# Designing a nanobody against a UspA protein

The target is a nucleotide-binding universal stress protein of the UspA family from Loktanella salsilacus.

Target sequence: MITKVMVCFDGSDHAVSALLNAADLAQKYQAALDVATVMHIDMNAIAVGGSAVMIPIHEEEAKANAEAILENAAKLVQEAGYAAPSVHVLRGTPAEAILEHAKLTNADMIVAGRRGYGTLRGMLVGSVSQKLIAHATCPVLIT

Starting nanobody, numbered sequentially along the chain: DVQLQASGGGSVQAGGSLRLSCVASQNILNRYVMGWYRQVPGSQRERVALIYREVTFYAGSVEGRFTISRDNAKNSIYLQMNNLKPEDSAVYYCRAFLYGDYWGQGTQVTVSS

Folding the sequences together gives this model.
Amino acid sequence: MITKVMVCFDGSDHAVSALLNAADLAQKYQAALDVATVMHIDMNAIAVGGSAVMIPIHEEEAKANAEAILENAAKLVQEAGYAAPSVHVLRGTPAEAILEHAKLTNADMIVAGRRGYGTLRGMLVGSVSQKLIAHATCPVLIT
Amino acid sequence: DVQLQASGGGSVQAGGSLRLSCVASQNILNRYVMGWYRQVPGSQRERVALIYREVTFYAGSVEGRFTISRDNAKNSIYLQMNNLKPEDSAVYYCRAFLYGDYWGQGTQVTVSS
């Protein structure tokens, strides 16, 4: 039984299609919709004791950007006539963060776009979507 | 500023068909979520159908009977309504949203028993 649909949203055109599909599916199943986006955190190398150490930079900006993306997603869902979703900012490596969040929240389905902003030209399916297909323990819908 | 003009409403007997048209004043069909909503007096507007790029979405009550489509050359979207039922009677509105939010004038659809 599907009671929670999670959708990955990065603000791209493919993500808009995925978001609307996820909202429509959630309504049809009378399930909760959870919209998640992964923060893009820049890393910078500095020397510590002769070794390179990666540190995050611009973290507050990355969080603000992720929150803006989610605010727009929630607005779009409600303007389309669907129930308001819950929203979550995730940290870490995109596919891993999405998979971990899905397990922690007991998502019954993950919806993702075929491509996101970081998809290489000529690729049919983005790297995040490929990893979700390979590693998710619940159904994955790629739209 | 975007203007939407809906047309094609009318009266028809149950089981009949109508085709609604909505013309946008600017070339926006690929950039916006386009759609049809309907309203019965005393109720909120309800989603009937949406189209975004090549993907379509339908309310359960109209799925299989209604088809949304677009013609980019005419800057228009359409709603083909088949096998109409009295409960489909409403004022139908077209809408464009995503980067803005625009509504057309309503067009009345009346389905008699």

Every structure here is computed rather than measured, as is every verdict on whether a change strengthens binding, weakens it or leaves it alone.

## The CDR3 loop and its neighbours

What does F97I do in the binder's CDR3 loop? The predicted effect is negative against the starting design, our first baseline. Phe97 lies against the target's Leu76, Glu79 and Ala80, whereas the isoleucine design cannot be placed reliably on the target. Isoleucine is also hydrophobic, but it probably covers this patch less well than a flat ring.

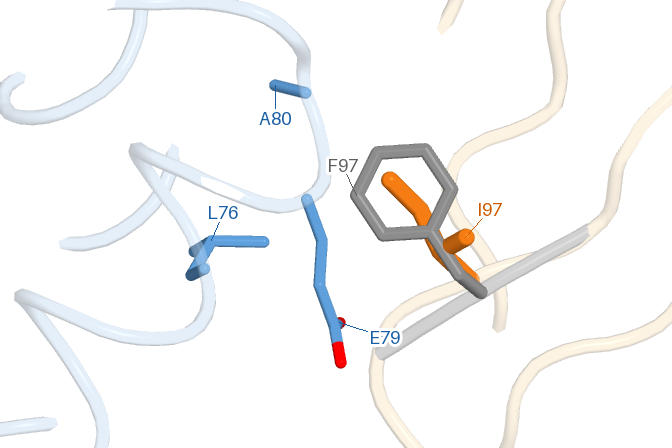
F97I overlaid on the baseline pose, with the old side chain gray, the new one orange and target Leu76, Glu79 and Ala80 blue. Throughout, dashed lines are the polar contacts of just the one model drawn; only those that persist from model to model count as bonds in the text.

How does leucine fare at the same position, in F97L? Here too the predicted effect is negative, and no dependable complex emerges. Leucine branches farther from the backbone than isoleucine, so the missing ring is a likelier cause than the branch point.

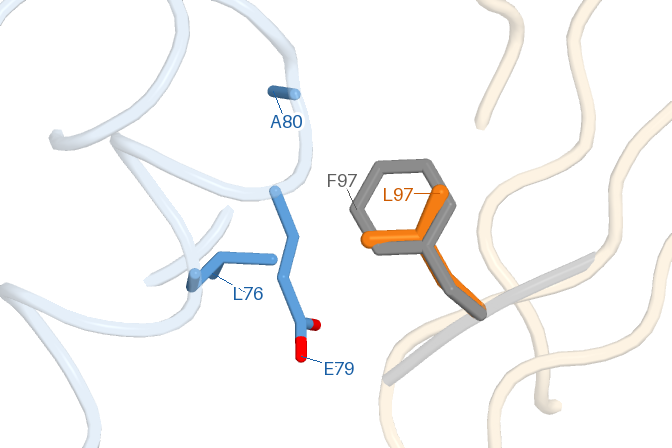
F97L on the baseline pose, beside target Leu76, Glu79 and Ala80.

What if a CDR2 change joins in, giving F57H + F97L? The pair has a negative predicted effect. The binder's Phe57 normally covers target Leu20, Asn21 and Asp24, and histidine offers a smaller, more polar ring. The binding mode becomes uncertain, but F97L does that alone, so histidine's part is unknown.

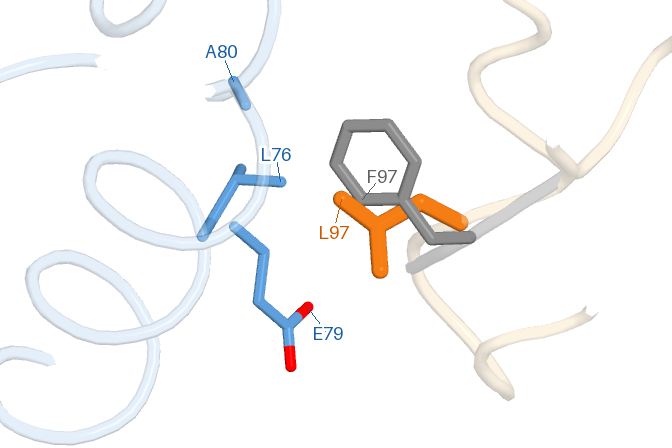
F97L from this pair, overlaid near target Leu76, Glu79 and Ala80.

What comes of V33F + F57L + F97L? The predicted effect is negative. This design enlarges Val33, a CDR1 residue touching target Leu20, and removes the rings at binder positions 57 and 97. It has no trustworthy placement, and F97L again obscures what the other changes contribute.

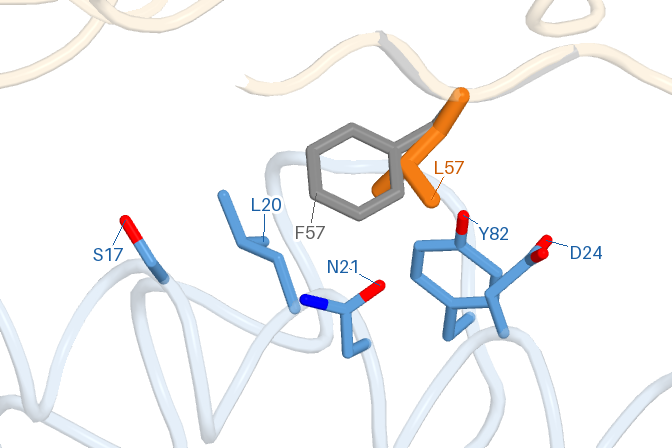
F57L on the baseline pose, among target Ser17, Leu20, Asn21, Asp24 and Tyr82.

How does L50F + R95S + L98I compare? It comes out negative in the prediction. In the baseline binder, Leu50 grazes target Ala80, Leu98 rests on target Leu76, and Arg95 lies along target Glu79 and hydrogen-bonds to its backbone. Serine is probably too short to make that bond, though the new geometry is unresolved and any of the changes could be responsible.

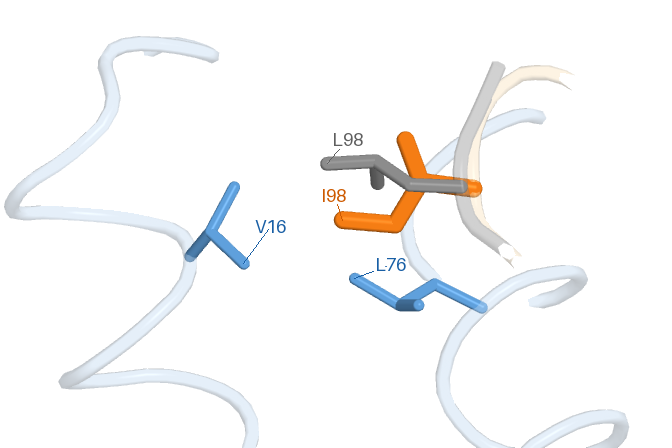
L98I superimposed on the baseline, with target Val16 and Leu76.

What happens when position 97 takes a charge, through F97R? The predicted effect is negative. Arginine could in principle pair with target Glu79, but no credible complex forms to support that idea. As with isoleucine and leucine, losing the ring over target Leu76 and Ala80 seems costly.

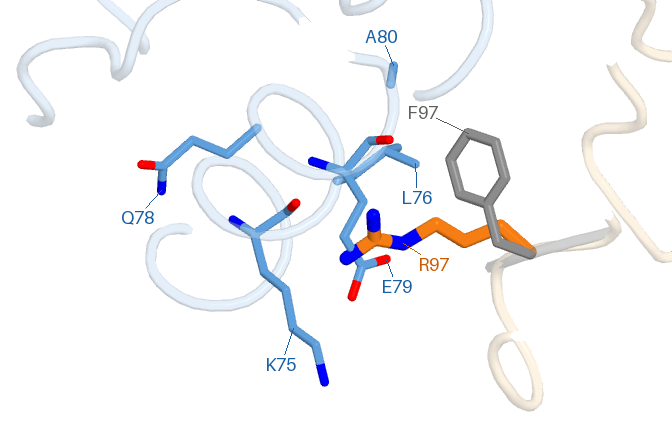
F97R on the baseline pose, facing target Lys75, Leu76, Gln78, Glu79 and Ala80.

And when position 95 gives up its charge, through R95I? This change also has a negative predicted effect, leaving the binder's position in doubt. An isoleucine side chain cannot donate a hydrogen bond to the backbone of target Glu79. With the change isolated, we can infer that arginine's reach or its polar tip matters.

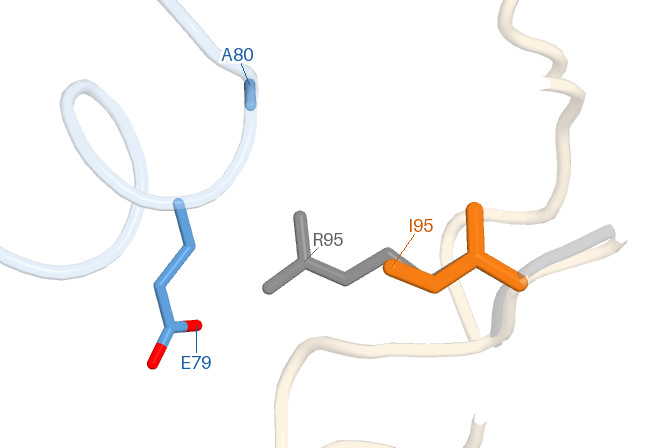
R95I overlaid beside target Glu79 and Ala80.

Where does Y52I + F57Y + D101N lead? To a negative predicted effect. The design removes the binder's Tyr52 ring from target Val16, adds a hydroxyl to Phe57, and neutralizes Asp101, which sits near the similarly charged target Glu79. Easing that repulsion is chemically reasonable, but without a reliable structure or separate tests, any benefit stays hidden.

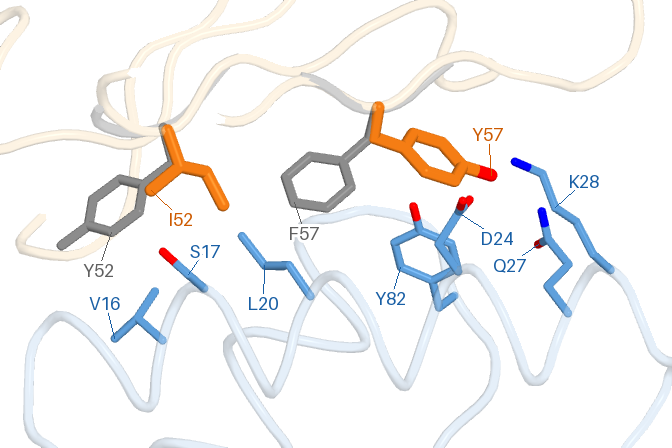
F57Y + Y52I on the baseline pose, with target Val16, Ser17, Leu20, Asp24, Gln27, Lys28 and Tyr82.

What about Y52F + R95E + Y99F? Together their predicted effect is negative, with no settled arrangement on the target. The binder loses hydroxyls from Tyr52, beside target Val16, and Tyr99, which brushes target Asp13. Glu95 also puts a negative charge where arginine met target Glu79, a plausible but unproven cause.

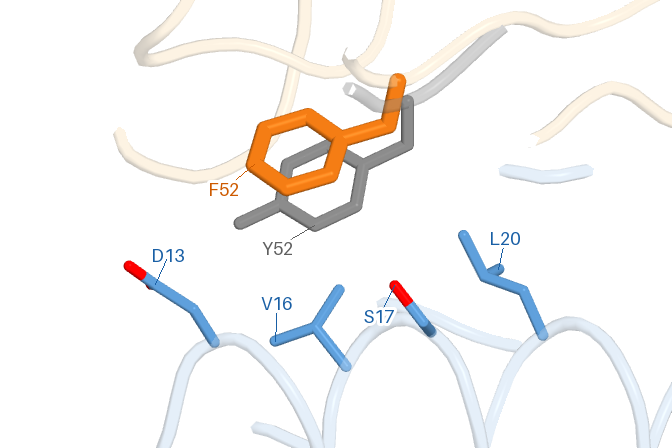
Y52F superimposed near target Asp13, Val16, Ser17 and Leu20.

What does Y99H do on its own? The predicted effect is positive, and this design becomes the baseline. The binder's Tyr99 only skims target Asp13, and His99 makes no consistent contact with the target, so the contacts do not explain the gain.

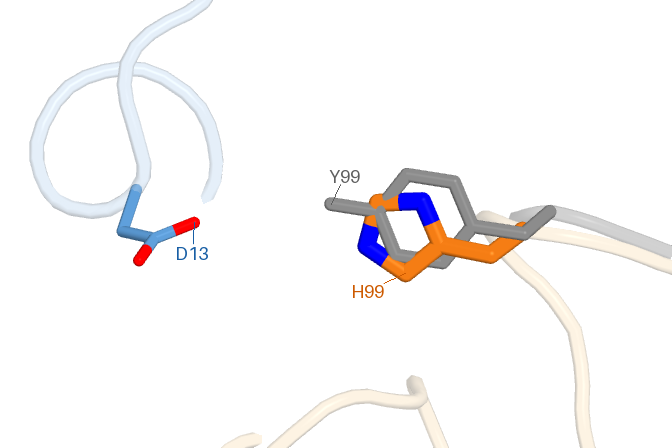
Y99H shown with target Asp13.

## The CDR2 side of the interface

With His99 in place, how does Y52N fare? Its predicted effect is strongly negative. The binder's Tyr52 sits against target Val16 and Ser17, and with asparagine there is no convincing complex. A short polar amide probably cannot replace the broad surface that the ring presents to this helix.

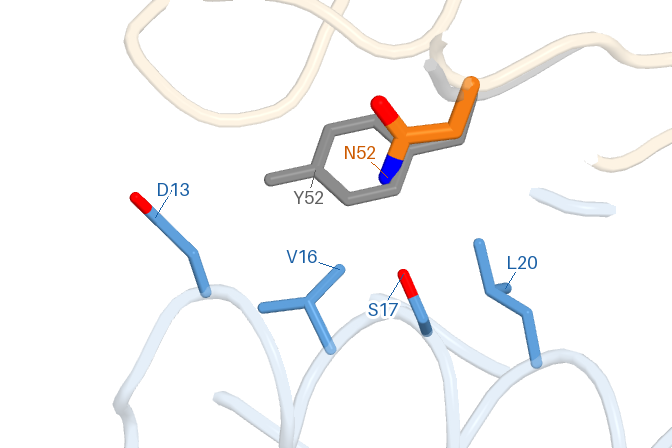
Y52N on the baseline pose, beside target Asp13, Val16, Ser17 and Leu20.

What follows from L50I + T56K? The predicted effect is positive, so both changes enter the baseline. Where Leu50 rests on target Ala80, Ile50 lightly touches target Leu20, Ala80 and Tyr82. Neither threonine nor lysine at position 56 keeps a steady target contact.

Meanwhile, the binder's framework residue Tyr37 picks up packing against target Ala80 and a hydrogen bond to its backbone. That may help, but the credit cannot be divided between the changes.

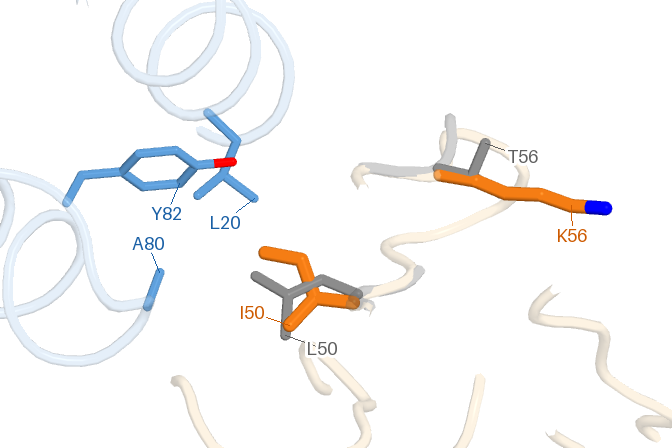
L50I + T56K with target Leu20, Ala80 and Tyr82.

How does the new baseline respond to Y52F + R95F + D101N? The predicted effect is large and negative, and the binder cannot be positioned with confidence. Position 52 keeps its ring but loses its hydroxyl, position 95 loses the group that bonds to target Glu79, and position 101 loses its charge. The earlier R95I result makes the loss of arginine a suspect, without clearing the others.

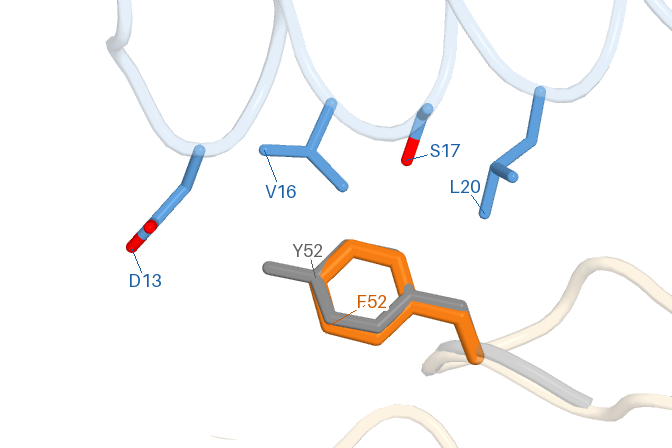
Y52F from this combination, overlaid with target Asp13, Val16, Ser17 and Leu20.

What does a longer, flexible side chain do, in I50M? The prediction shows a negative effect. Met50 packs against target Ala80 and Tyr82, which isoleucine only grazes, but the binder's Tyr37 loses its packing on Ala80. A closer contact at one position may come at a neighbour's expense.

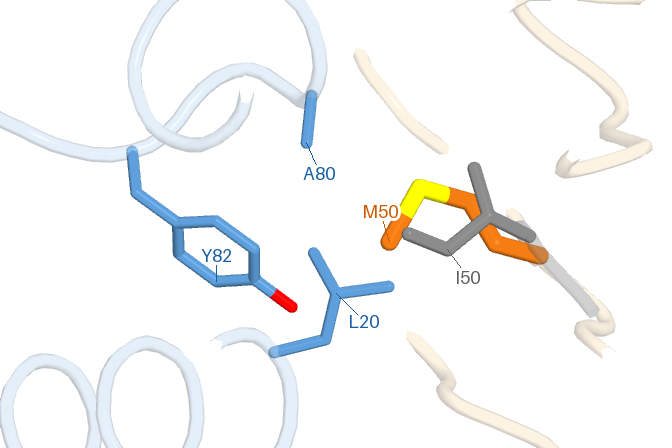
I50M beside target Leu20, Ala80 and Tyr82.

And an aromatic side chain there, in I50W? This time the predicted effect is strongly negative. Isoleucine's light contacts give way to a complex too uncertain to interpret. Taken with methionine, this suggests limited room near target Ala80 and Tyr82.

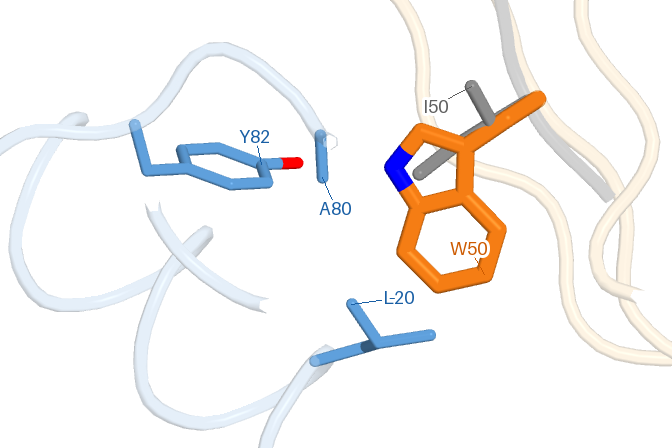
I50W on the baseline pose, with target Leu20, Ala80 and Tyr82.

What happens with F57L alone? The predicted effect is positive, and Leu57 joins the baseline. It keeps phenylalanine's packing on target Leu20 and Asp24 but leaves Asn21, while the binder's Val55 settles against target Ser17 and Asn21. Packing is lost between binder Tyr37 and target Ala80, and between binder Leu98 and target Val16.

The smaller side chain may let CDR2 sit more comfortably along the helix. The same change appears in an earlier unfavorable combination, which shows how little a group's result can say about one member.

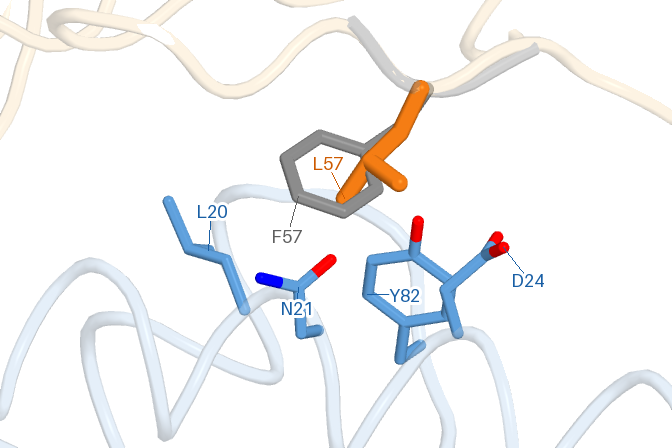
F57L among target Leu20, Asn21, Asp24 and Tyr82.

## The CDR2 and CDR3 loops along the target helices

What is the result of Y52W + F97W + D101Y? A strongly negative predicted effect. In the baseline, binder Tyr52 hydrogen-bonds to target Asp13 and covers Val16, Ser17 and Leu20. Binder Phe97 still lies on target Leu76, Glu79 and Ala80, with binder Asp101 near Glu79. The bulkier replacements may crowd these sites, but no reliable structure shows which is at fault.

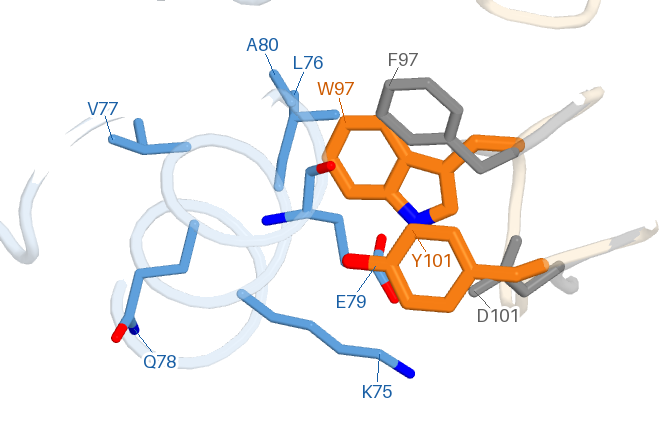
F97W + D101Y on the baseline pose, along the target stretch from Lys75 to Ala80.

How does I50L + R53H + V55T turn out? Its predicted effect is positive, and all three changes are kept. Position 50 returns to leucine, lightly touching target Ala80 and Tyr82. His53 merely skims target Asp13, giving up arginine's salt bridge and packing there. Thr55 trades valine's packing on target Ser17 and Asn21 for a hydrogen bond to Asn21.

Elsewhere, binder Leu57 gains contact with target Asn21, and binder Tyr52 leaves target Leu20. Threonine has roughly valine's shape but carries a hydroxyl, which plausibly suits this polar spot, although its contribution is not isolated.

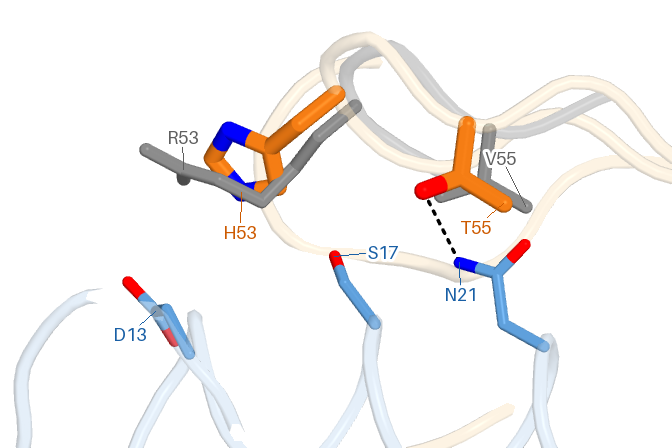
V55T + R53H with target Asp13, Ser17 and Asn21.

## The whole interface

The best design carries R53H + V55T + T56K + F57L + Y99H. Relative to the start, the predicted effect is strongly positive, and the interface is modelled with confidence.

Final sequence: DVQLQASGGGSVQAGGSLRLSCVASQNILNRYVMGWYRQVPGSQRERVALIYHETKLYAGSVEGRFTISRDNAKNSIYLQMNNLKPEDSAVYYCRAFLHGDYWGQGTQVTVSS

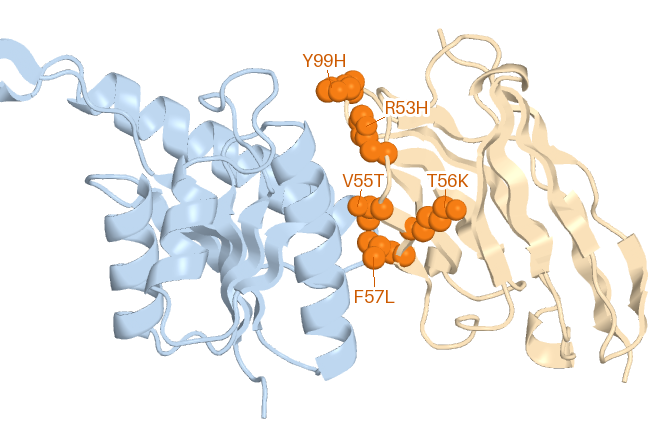
The final complex, with the target pale blue, the binder pale orange and the side chains that differ from the start as orange spheres.

What does this target want from a binder? Around target Leu76, Glu79 and Ala80, the predictions favor a phenylalanine ring at binder position 97 and the long hydrogen-bond donor Arg95. The binder's Leu98 adds hydrophobic contact with target Val16 and Leu76. Its framework takes part too: Tyr37 and Arg47 hydrogen-bond to the backbone of target Ala80, Arg47 also meets target Gln27 and Tyr82, and Glu63 forms a salt bridge with target Lys28.

Along the target helix from Asp13 to Asp24, the predictions favor tyrosine at binder position 52, for both packing and hydrogen bonding, and leucine over phenylalanine at 57. Binder Val33 supplies a small hydrophobic contact with target Leu20. His99 is preferred to tyrosine for no evident structural reason, while His53, Thr55 and Lys56 are supported only as parts of combinations.

The predictions argue against aliphatic side chains or arginine at 97, against giving up Arg95, and against a small polar residue such as asparagine at 52. At position 50 they favor a compact leucine or isoleucine, with longer or bulkier side chains best avoided.